# Fitting a nanobody to a HicB family antitoxin

A tryptophan, set among alanines on a helix, is the only aromatic residue at this site on a type II toxin-antitoxin system HicB family antitoxin from Planctomycetota. Every structure and binding effect described here is computed, and nothing is measured.

Target: MSHYHINIFWSEEDGAFVADAPDLESCSALGSTPEGALRELKRAMRAWMAAAKRAKRPVPPARYRPAIYQAG

Starting nanobody: DVQLVESGGGLVQAGGSLRVSCAASGRTFSINAMGWFRQAPGKEREFVAAIRWSDGSTYYADSVKGRFTISRDSAKNTVYLQMNSLKPEDTAVYYCAAARTFVYIGGQAYFLDPYWGQGTQVTVSS

The two are predicted to dock like this:
Amino acid sequence: MSHYHINIFWSEEDGAFVADAPDLESCSALGSTPEGALRELKRAMRAWMAAAKRAKRPVPPARYRPAIYQAG
Amino acid sequence: DVQLVESGGGLVQAGGSLRVSCAASGRTFSINAMGWFRQAPGKEREFVAAIRWSDGSTYYADSVKGRFTISRDSAKNTVYLQMNSLKPEDTAVYYCAAARTFVYIGGQAYFLDPYWGQGTQVTVSS
Repeated sequence: MSHYHINIFWSEEDGAFVADAPDLESCSALGSTPEGALRELKRAMRAWMAAAKRAKRPVPPARYRPAIYQAG
Repeated sequence: DVQLVESGGGLVQAGGSLRVSCAASGRTFSINAMGWFRQAPGKEREFVAAIRWSDGSTYYADSVKGRFTISRDSAKNTVYLQMNSLKPEDTAVYYCAAARTFVYIGGQAYFLDPYWGQGTQVTVSS
């Protein structure tokens, strides 16, 4: 698996932790803990890759850059 | 485990409207995908509409865009499908689906290890 950026944060609206991979469209998951959300996201990422292969779609590169690394 | 109960199906004239609902119960905490699939006799089950629970984003099959609207009531763990401008080709059993997540690629939604409802019949007369 490429080194995709992963966000994990608490969602007040959902009352749960959200994990999301911004380089992979529509790829996010919920969990009761940050670790659980990450586990579910990893499952979603594997399913994403399998679906992309089945649809003969290219896998996006890992290019998300968090703000601490962005040049001004 | 997750239980899904659909309601609201029926018979309607072409051009008419119908609203179906699906209530989820049980271990719903990690459900981030809910939506609708349909199956006409002799055909494969096909994607209709989905909603991502974490951000409320909605996704549709091309054949229903502009006519169908999926929505949610998160307090009730319930999803709705408002079907307008119905056509005879919309006749099918409509199945509610729920999953921990789904992937949307190429106009299709793929639910990971989905739970299914028993289905509700929608019949559109010409």

Numbering is sequential along each chain, following no antibody scheme. CDR1, CDR2 and CDR3 are the nanobody's binding loops. Each variant is built on the incumbent, the best design so far.

## Variant 1

Problem: What does R100S, which removes a charge from CDR3, do?

Solution: Predicted affinity is about the same, so the starting design stays. Neither design is placed reliably on the target, leaving no contacts to compare.

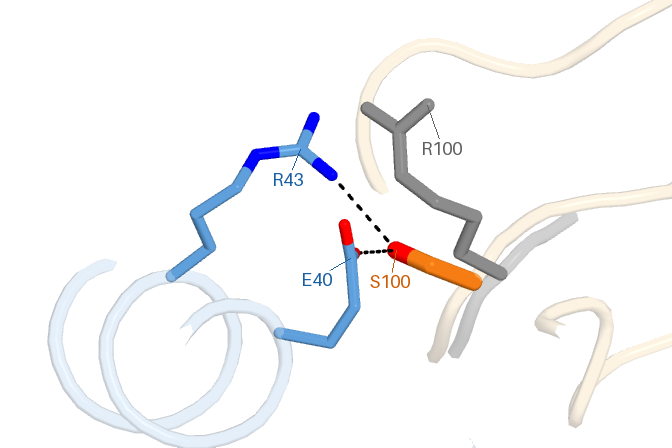
R100S near target E40 and R43, with the old side chain gray, the new one orange and target residues blue. Here and below, any dashes link polar atoms that lie close in one sampled model; the text counts only contacts that most of the models share.

## Variant 2

Problem: How does F29V/R100K, in CDR1 and CDR3, fare?

Solution: Predicted affinity rises, making this the incumbent. A credible binding position emerges, with binder K100 forming a salt bridge to target E40 and binder V29 resting against target S32. Lysine suits the acidic partner, but arginine is positive too, so charge alone cannot explain the gain. Either mutation may contribute.

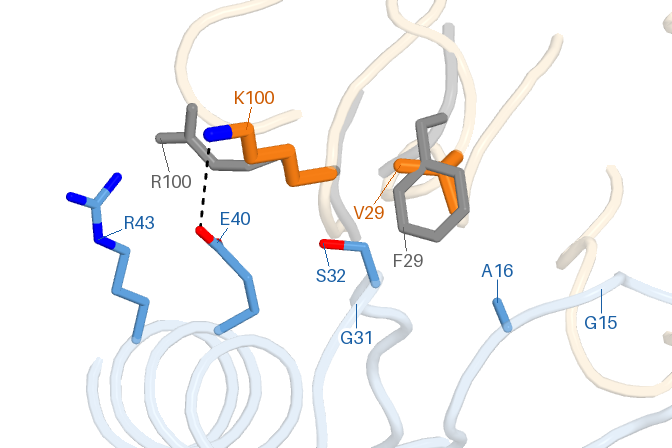
F29V/R100K with target S32, E40 and R43.

## Variant 3

Problem: What follows from trimming CDR2 and CDR3 side chains with S54G/I105V?

Solution: The modelled interaction gets stronger, and both mutations are kept. Binder S54 touches target V18 and L30 and hydrogen-bonds to S28, whereas the glycine backbone bonds to target D14. Valine retains isoleucine's contacts with target A51 and A52 and trades R57 for W48.

The nanobody also shifts. Its V29 and R52 leave target S32 and S26, while its K100 and T101 gain hydrogen bonds to target L30 and E40, respectively. The benefit may come from this overall resettling.

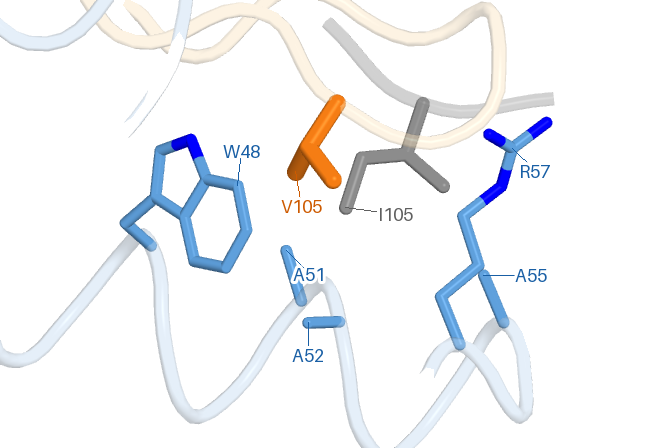
I105V with target W48, A51, A52 and R57.

## Variant 4

Problem: Is N32R/Y110F, in CDR1 and CDR3, expected to help or hurt?

Solution: It is expected to hurt and is dropped. In the incumbent, binder N32 hydrogen-bonds to target S28 and touches L30, while binder Y110 lies against target A51. The variant has no reliable placement. Arginine may be too long beside the target strand, though the lost tyrosine hydroxyl could also matter.

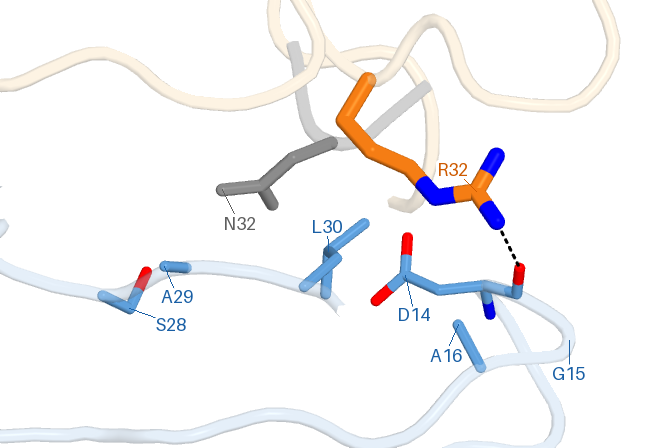
N32R with target S28, A29 and L30.

## Variant 5

Problem: What happens when F102W/G106W puts two tryptophans into CDR3?

Solution: Predicted affinity is higher, and both carry forward. Binder G106 only grazes target A55 and R57, but W106 lies against target W48, A51, A52 and R57. Small alanines plausibly leave room for a broad ring to bury surface.

Binder F102 has a backbone hydrogen bond to target S28, which W102 merely brushes. As the nanobody shifts, other bonds to that strand disappear and binder D55 approaches target E13. The contacts point to W106, but the mutations are not separated.

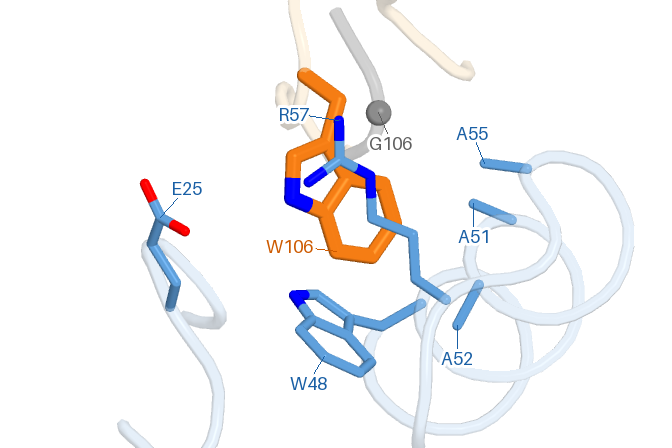
G106W with target W48, A51, A52 and R57.

## Variant 6

Problem: How does D55S/Y110R, making CDR2 and CDR3 more positive, compare?

Solution: It scores far below the incumbent and is discarded. Binder D55 touches target E13 and binder Y110 touches target A51, but neither replacement holds a steady contact. Losing the aromatic ring may outweigh both the relief of charge repulsion and a new contact between binder V103 and target A47.

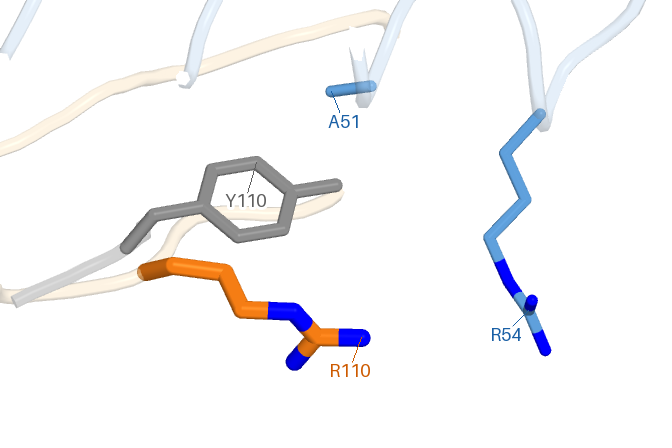
Y110R with target A51 and R54.

## Variant 7

Problem: What does D55G do alone?

Solution: Predicted affinity rises, giving a new incumbent. Aspartate presses a negative charge against target E13, while glycine hardly reaches it. Relief of repulsion is the likely reason, which casts suspicion on Y110R in variant 6.

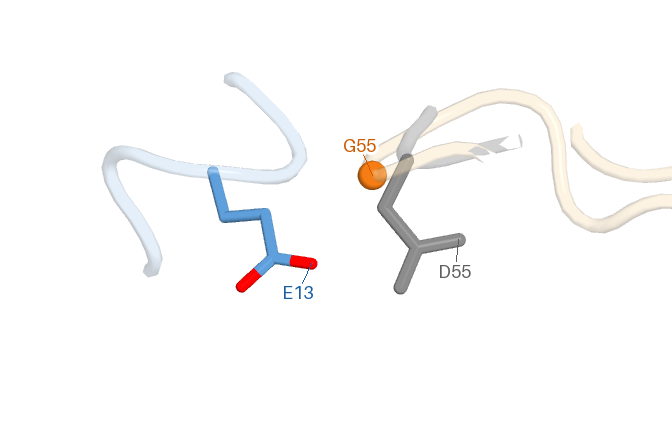
D55G beside target E13.

## Variant 8

Problem: What comes of enlarging CDR2 and CDR3 residues with G54Y/Y104W?

Solution: The modelled interaction gets much weaker, so the incumbent stays. Binder G54 skims target E13 and D14, whereas tyrosine leans on D14 and L30. Binder position 104 only brushes target S26 with either ring. The added contacts do not explain the loss, though CDR2 may need glycine's flexibility.

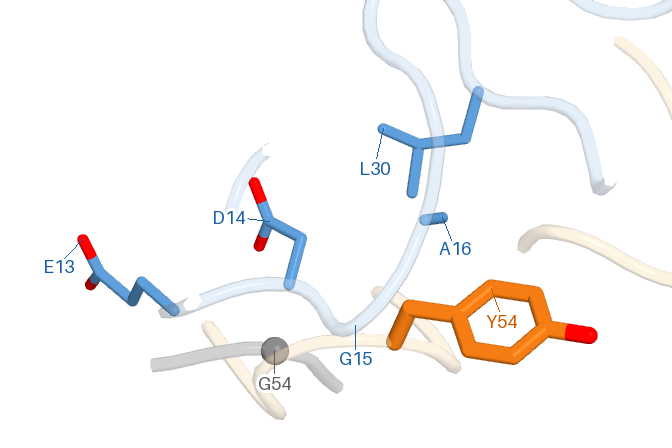
G54Y with target E13, D14 and L30.

## Variant 9

Problem: How do the two aspartates of G55D/W106D fare?

Solution: Predicted affinity falls sharply, and neither is kept. Binder W106 spans target W48, A51, A52, A55 and R57, but aspartate reaches only A55. Binder position 55 loses its faint touch on target E13. The nanobody shifts, gaining some hydrogen bonds but breaking its R52 salt bridge to target D14. Uncovering the helix and restoring an acid probably both cost something.

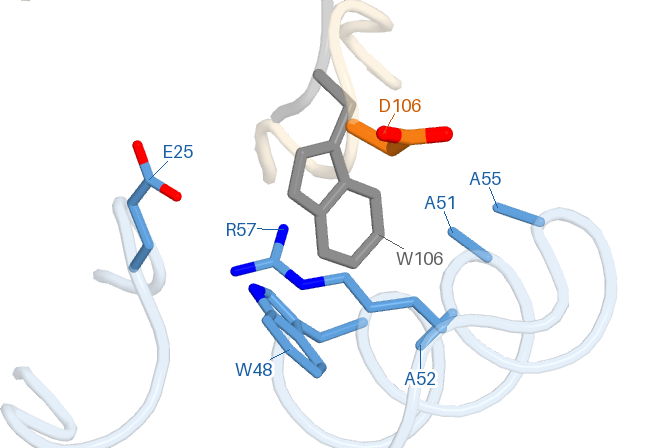
W106D with target W48, A51, A52, A55 and R57.

## Variant 10

Problem: What is the effect of G54D/Y110W?

Solution: Predicted affinity is far lower, and the incumbent holds. Beforehand, binder G54 sits by target E13 and D14, and binder Y110 meets target A51 and R54. Afterwards, no dependable placement is found. The acidic loop may repel aspartate, or tryptophan may fit poorly in tyrosine's place.

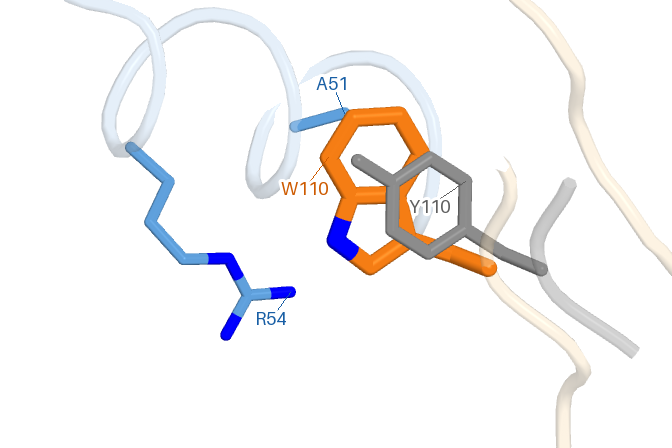
Y110W with target A51 and R54.

## Variant 11

Problem: Where does K100H/Y110S, within CDR3, score?

Solution: It scores far below the incumbent and is set aside. Histidine loses lysine's salt bridge to target E40 and just grazes L30. Serine gives up tyrosine's contact with target A51 and scarcely reaches R54. Shorter, largely uncharged histidine and tiny serine both appear to be poor substitutes.

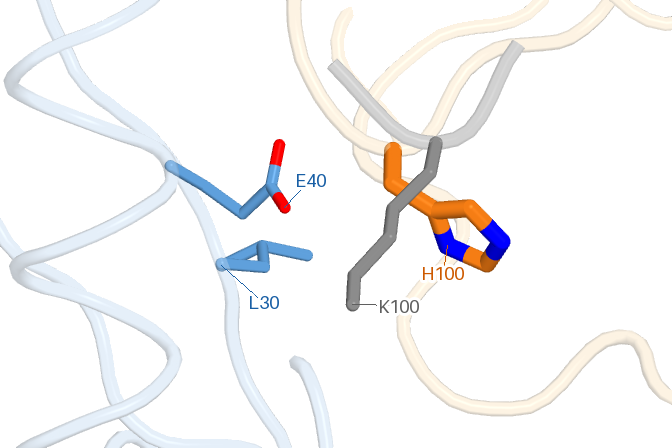
K100H with target L30 and E40.

## Variant 12

Problem: What does V105N/L112I, also in CDR3, change?

Solution: Predicted affinity falls steeply, so both mutations are dropped. In the incumbent, binder V105 now touches target E25, and binder L112 rests on target R43 and A47. The variant cannot be placed with confidence, so contacts cannot say which mutation is responsible.

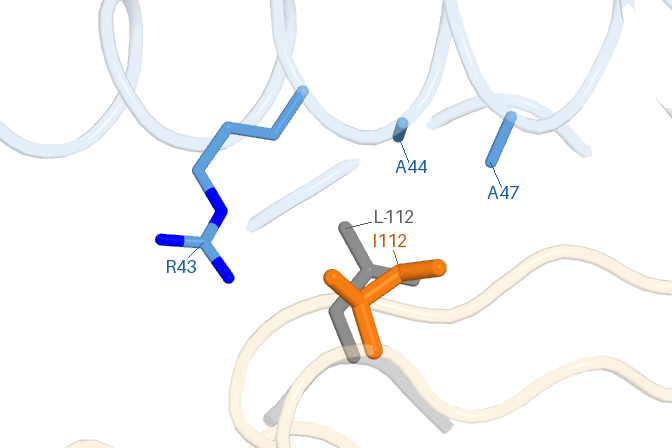
L112I with target R43, A44 and A47.

## Variant 13

Problem: How does A33V/S57T, adding a little bulk to CDR1 and CDR2, perform?

Solution: It scores above the incumbent and replaces it. Neither position steadily contacts the target before or after, although binder W102 now settles against target L30. An indirect effect on loop shape is possible but unproven.

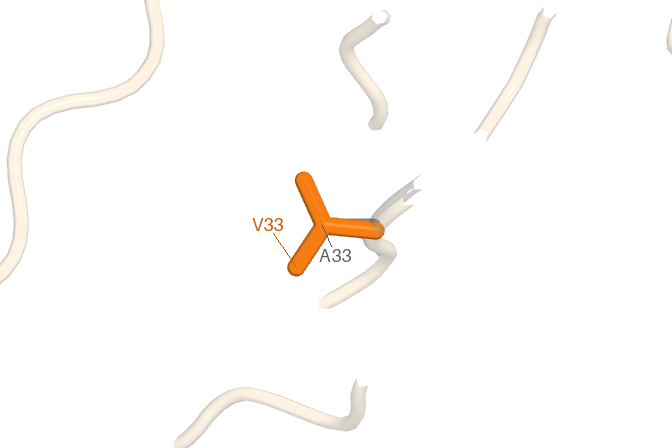
A33V, with no target residue close enough to be drawn.

## Variant 14

Problem: Is W106F/Y110E expected to help or hurt?

Solution: It is expected to hurt greatly and is not kept. Phenylalanine retains target A52, A55 and R57 but loses W48 and A51. Glutamate forms a salt bridge with target R54 while giving up tyrosine's contact with A51. Binder W102 also leaves target L30. The bridge and new contacts elsewhere apparently cannot replace the lost aromatic coverage.

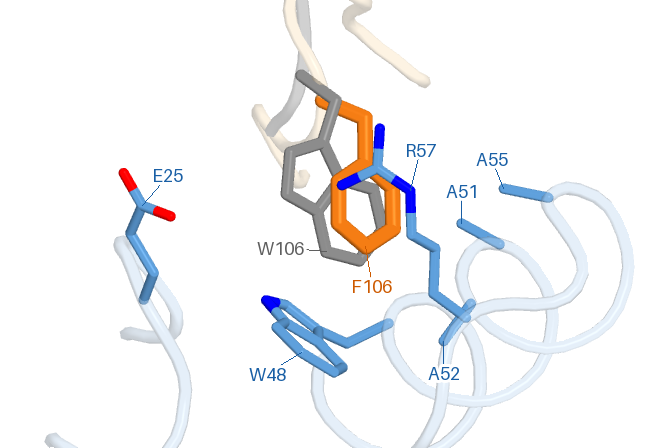
W106F with target W48, A51, A52, A55 and R57.

## Variant 15

Problem: What does L112I do by itself?

Solution: Predicted affinity is essentially unchanged, and the incumbent keeps leucine. Both isomers rest on target R43 and A47, though binder Y110 loses touch with target R54. This tolerance suggests that polar V105N is the main liability in variant 12.

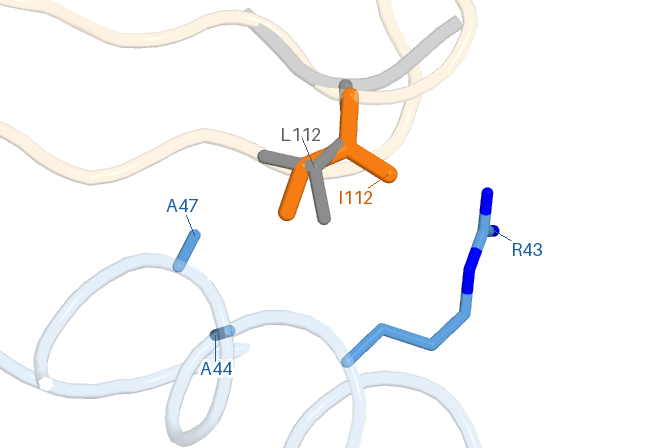
L112I beside target R43, A44 and A47.

## Variant 16

Problem: What happens when G54S restores the original serine?

Solution: The modelled interaction gets weaker, so glycine stays. Where glycine makes only glancing contact, serine hydrogen-bonds to target D14 and the E13 backbone. However, binder W102 loses target L30. Glycine may allow a loop shape worth more than those bonds, consistent with the tyrosine and aspartate variants here.

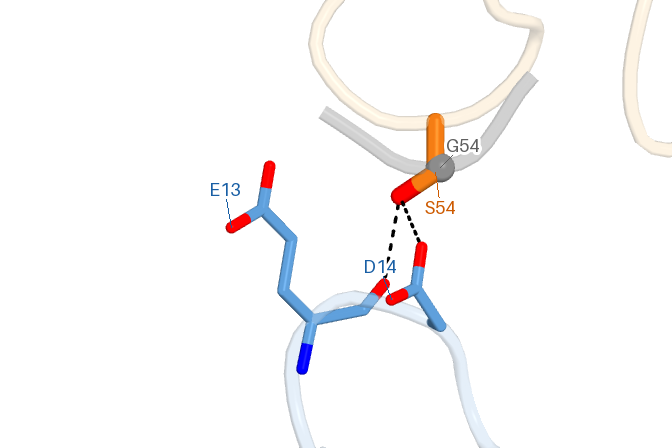
G54S with target E13 and D14.

## Variant 17

Problem: How do the two CDR3 tyrosines of W102Y/L112Y fare?

Solution: Predicted affinity is much lower, and neither is adopted. Binder Y102 loses tryptophan's contact with target L30 and only skims S28 and A44. Binder Y112 keeps target R43 but loses A47, and binder Y110 parts from target R54. Either replacement may spoil the nonpolar fit.

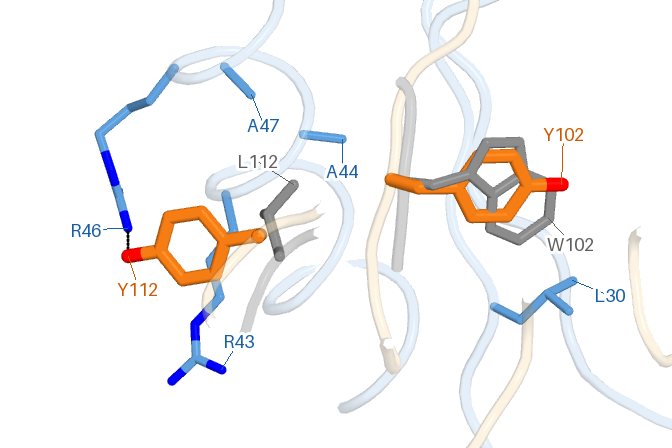
W102Y/L112Y with target L30, R43, A44 and A47.

## What this target wants

The best design is variant 13, which carries F29V/A33V/S54G/D55G/S57T/R100K/F102W/I105V/G106W. Its predicted affinity is far higher than the starting design's, and its interface is modelled with confidence.

Final nanobody: DVQLVESGGGLVQAGGSLRVSCAASGRTVSINVMGWFRQAPGKEREFVAAIRWGGGTTYYADSVKGRFTISRDSAKNTVYLQMNSLKPEDTAVYYCAAAKTWVYVWGQAYFLDPYWGQGTQVTVSS

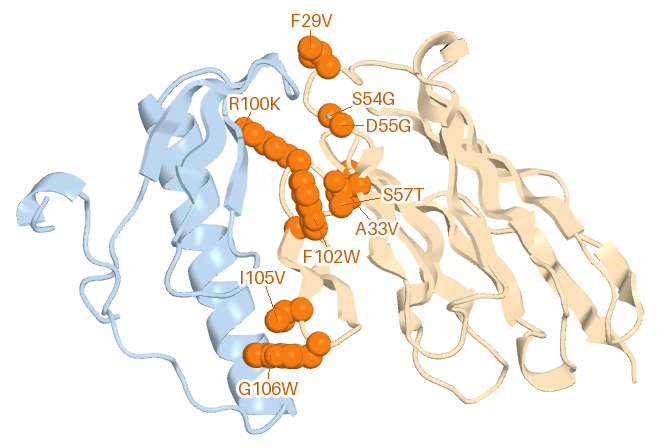
The final complex, with the target pale blue, the binder pale orange and side chains that differ from the start as orange spheres.

The predictions favor a CDR3 that covers the target helix with aromatic and aliphatic side chains. Binder W106 spans the patch around target W48, binder Y110 meets target A51 and R54, and binder V103 touches target A44 and W48. Leucine or isoleucine serves at binder position 112, and valine appears preferable to asparagine at 105. On the target strand, L30 is covered by binder N32 and W102.

Complementary polar groups surround these contacts. Binder K100, R52 and D113 pair with target E40, D14 and R43, respectively, and binder T101 also hydrogen-bonds to E40. Beside the target's acidic E13 and D14, the predictions favor glycine at binder positions 54 and 55. They disfavor acids there, and even serine at 54. Variants that shrink W106 or replace Y110 also fare worse, although each carries a second mutation.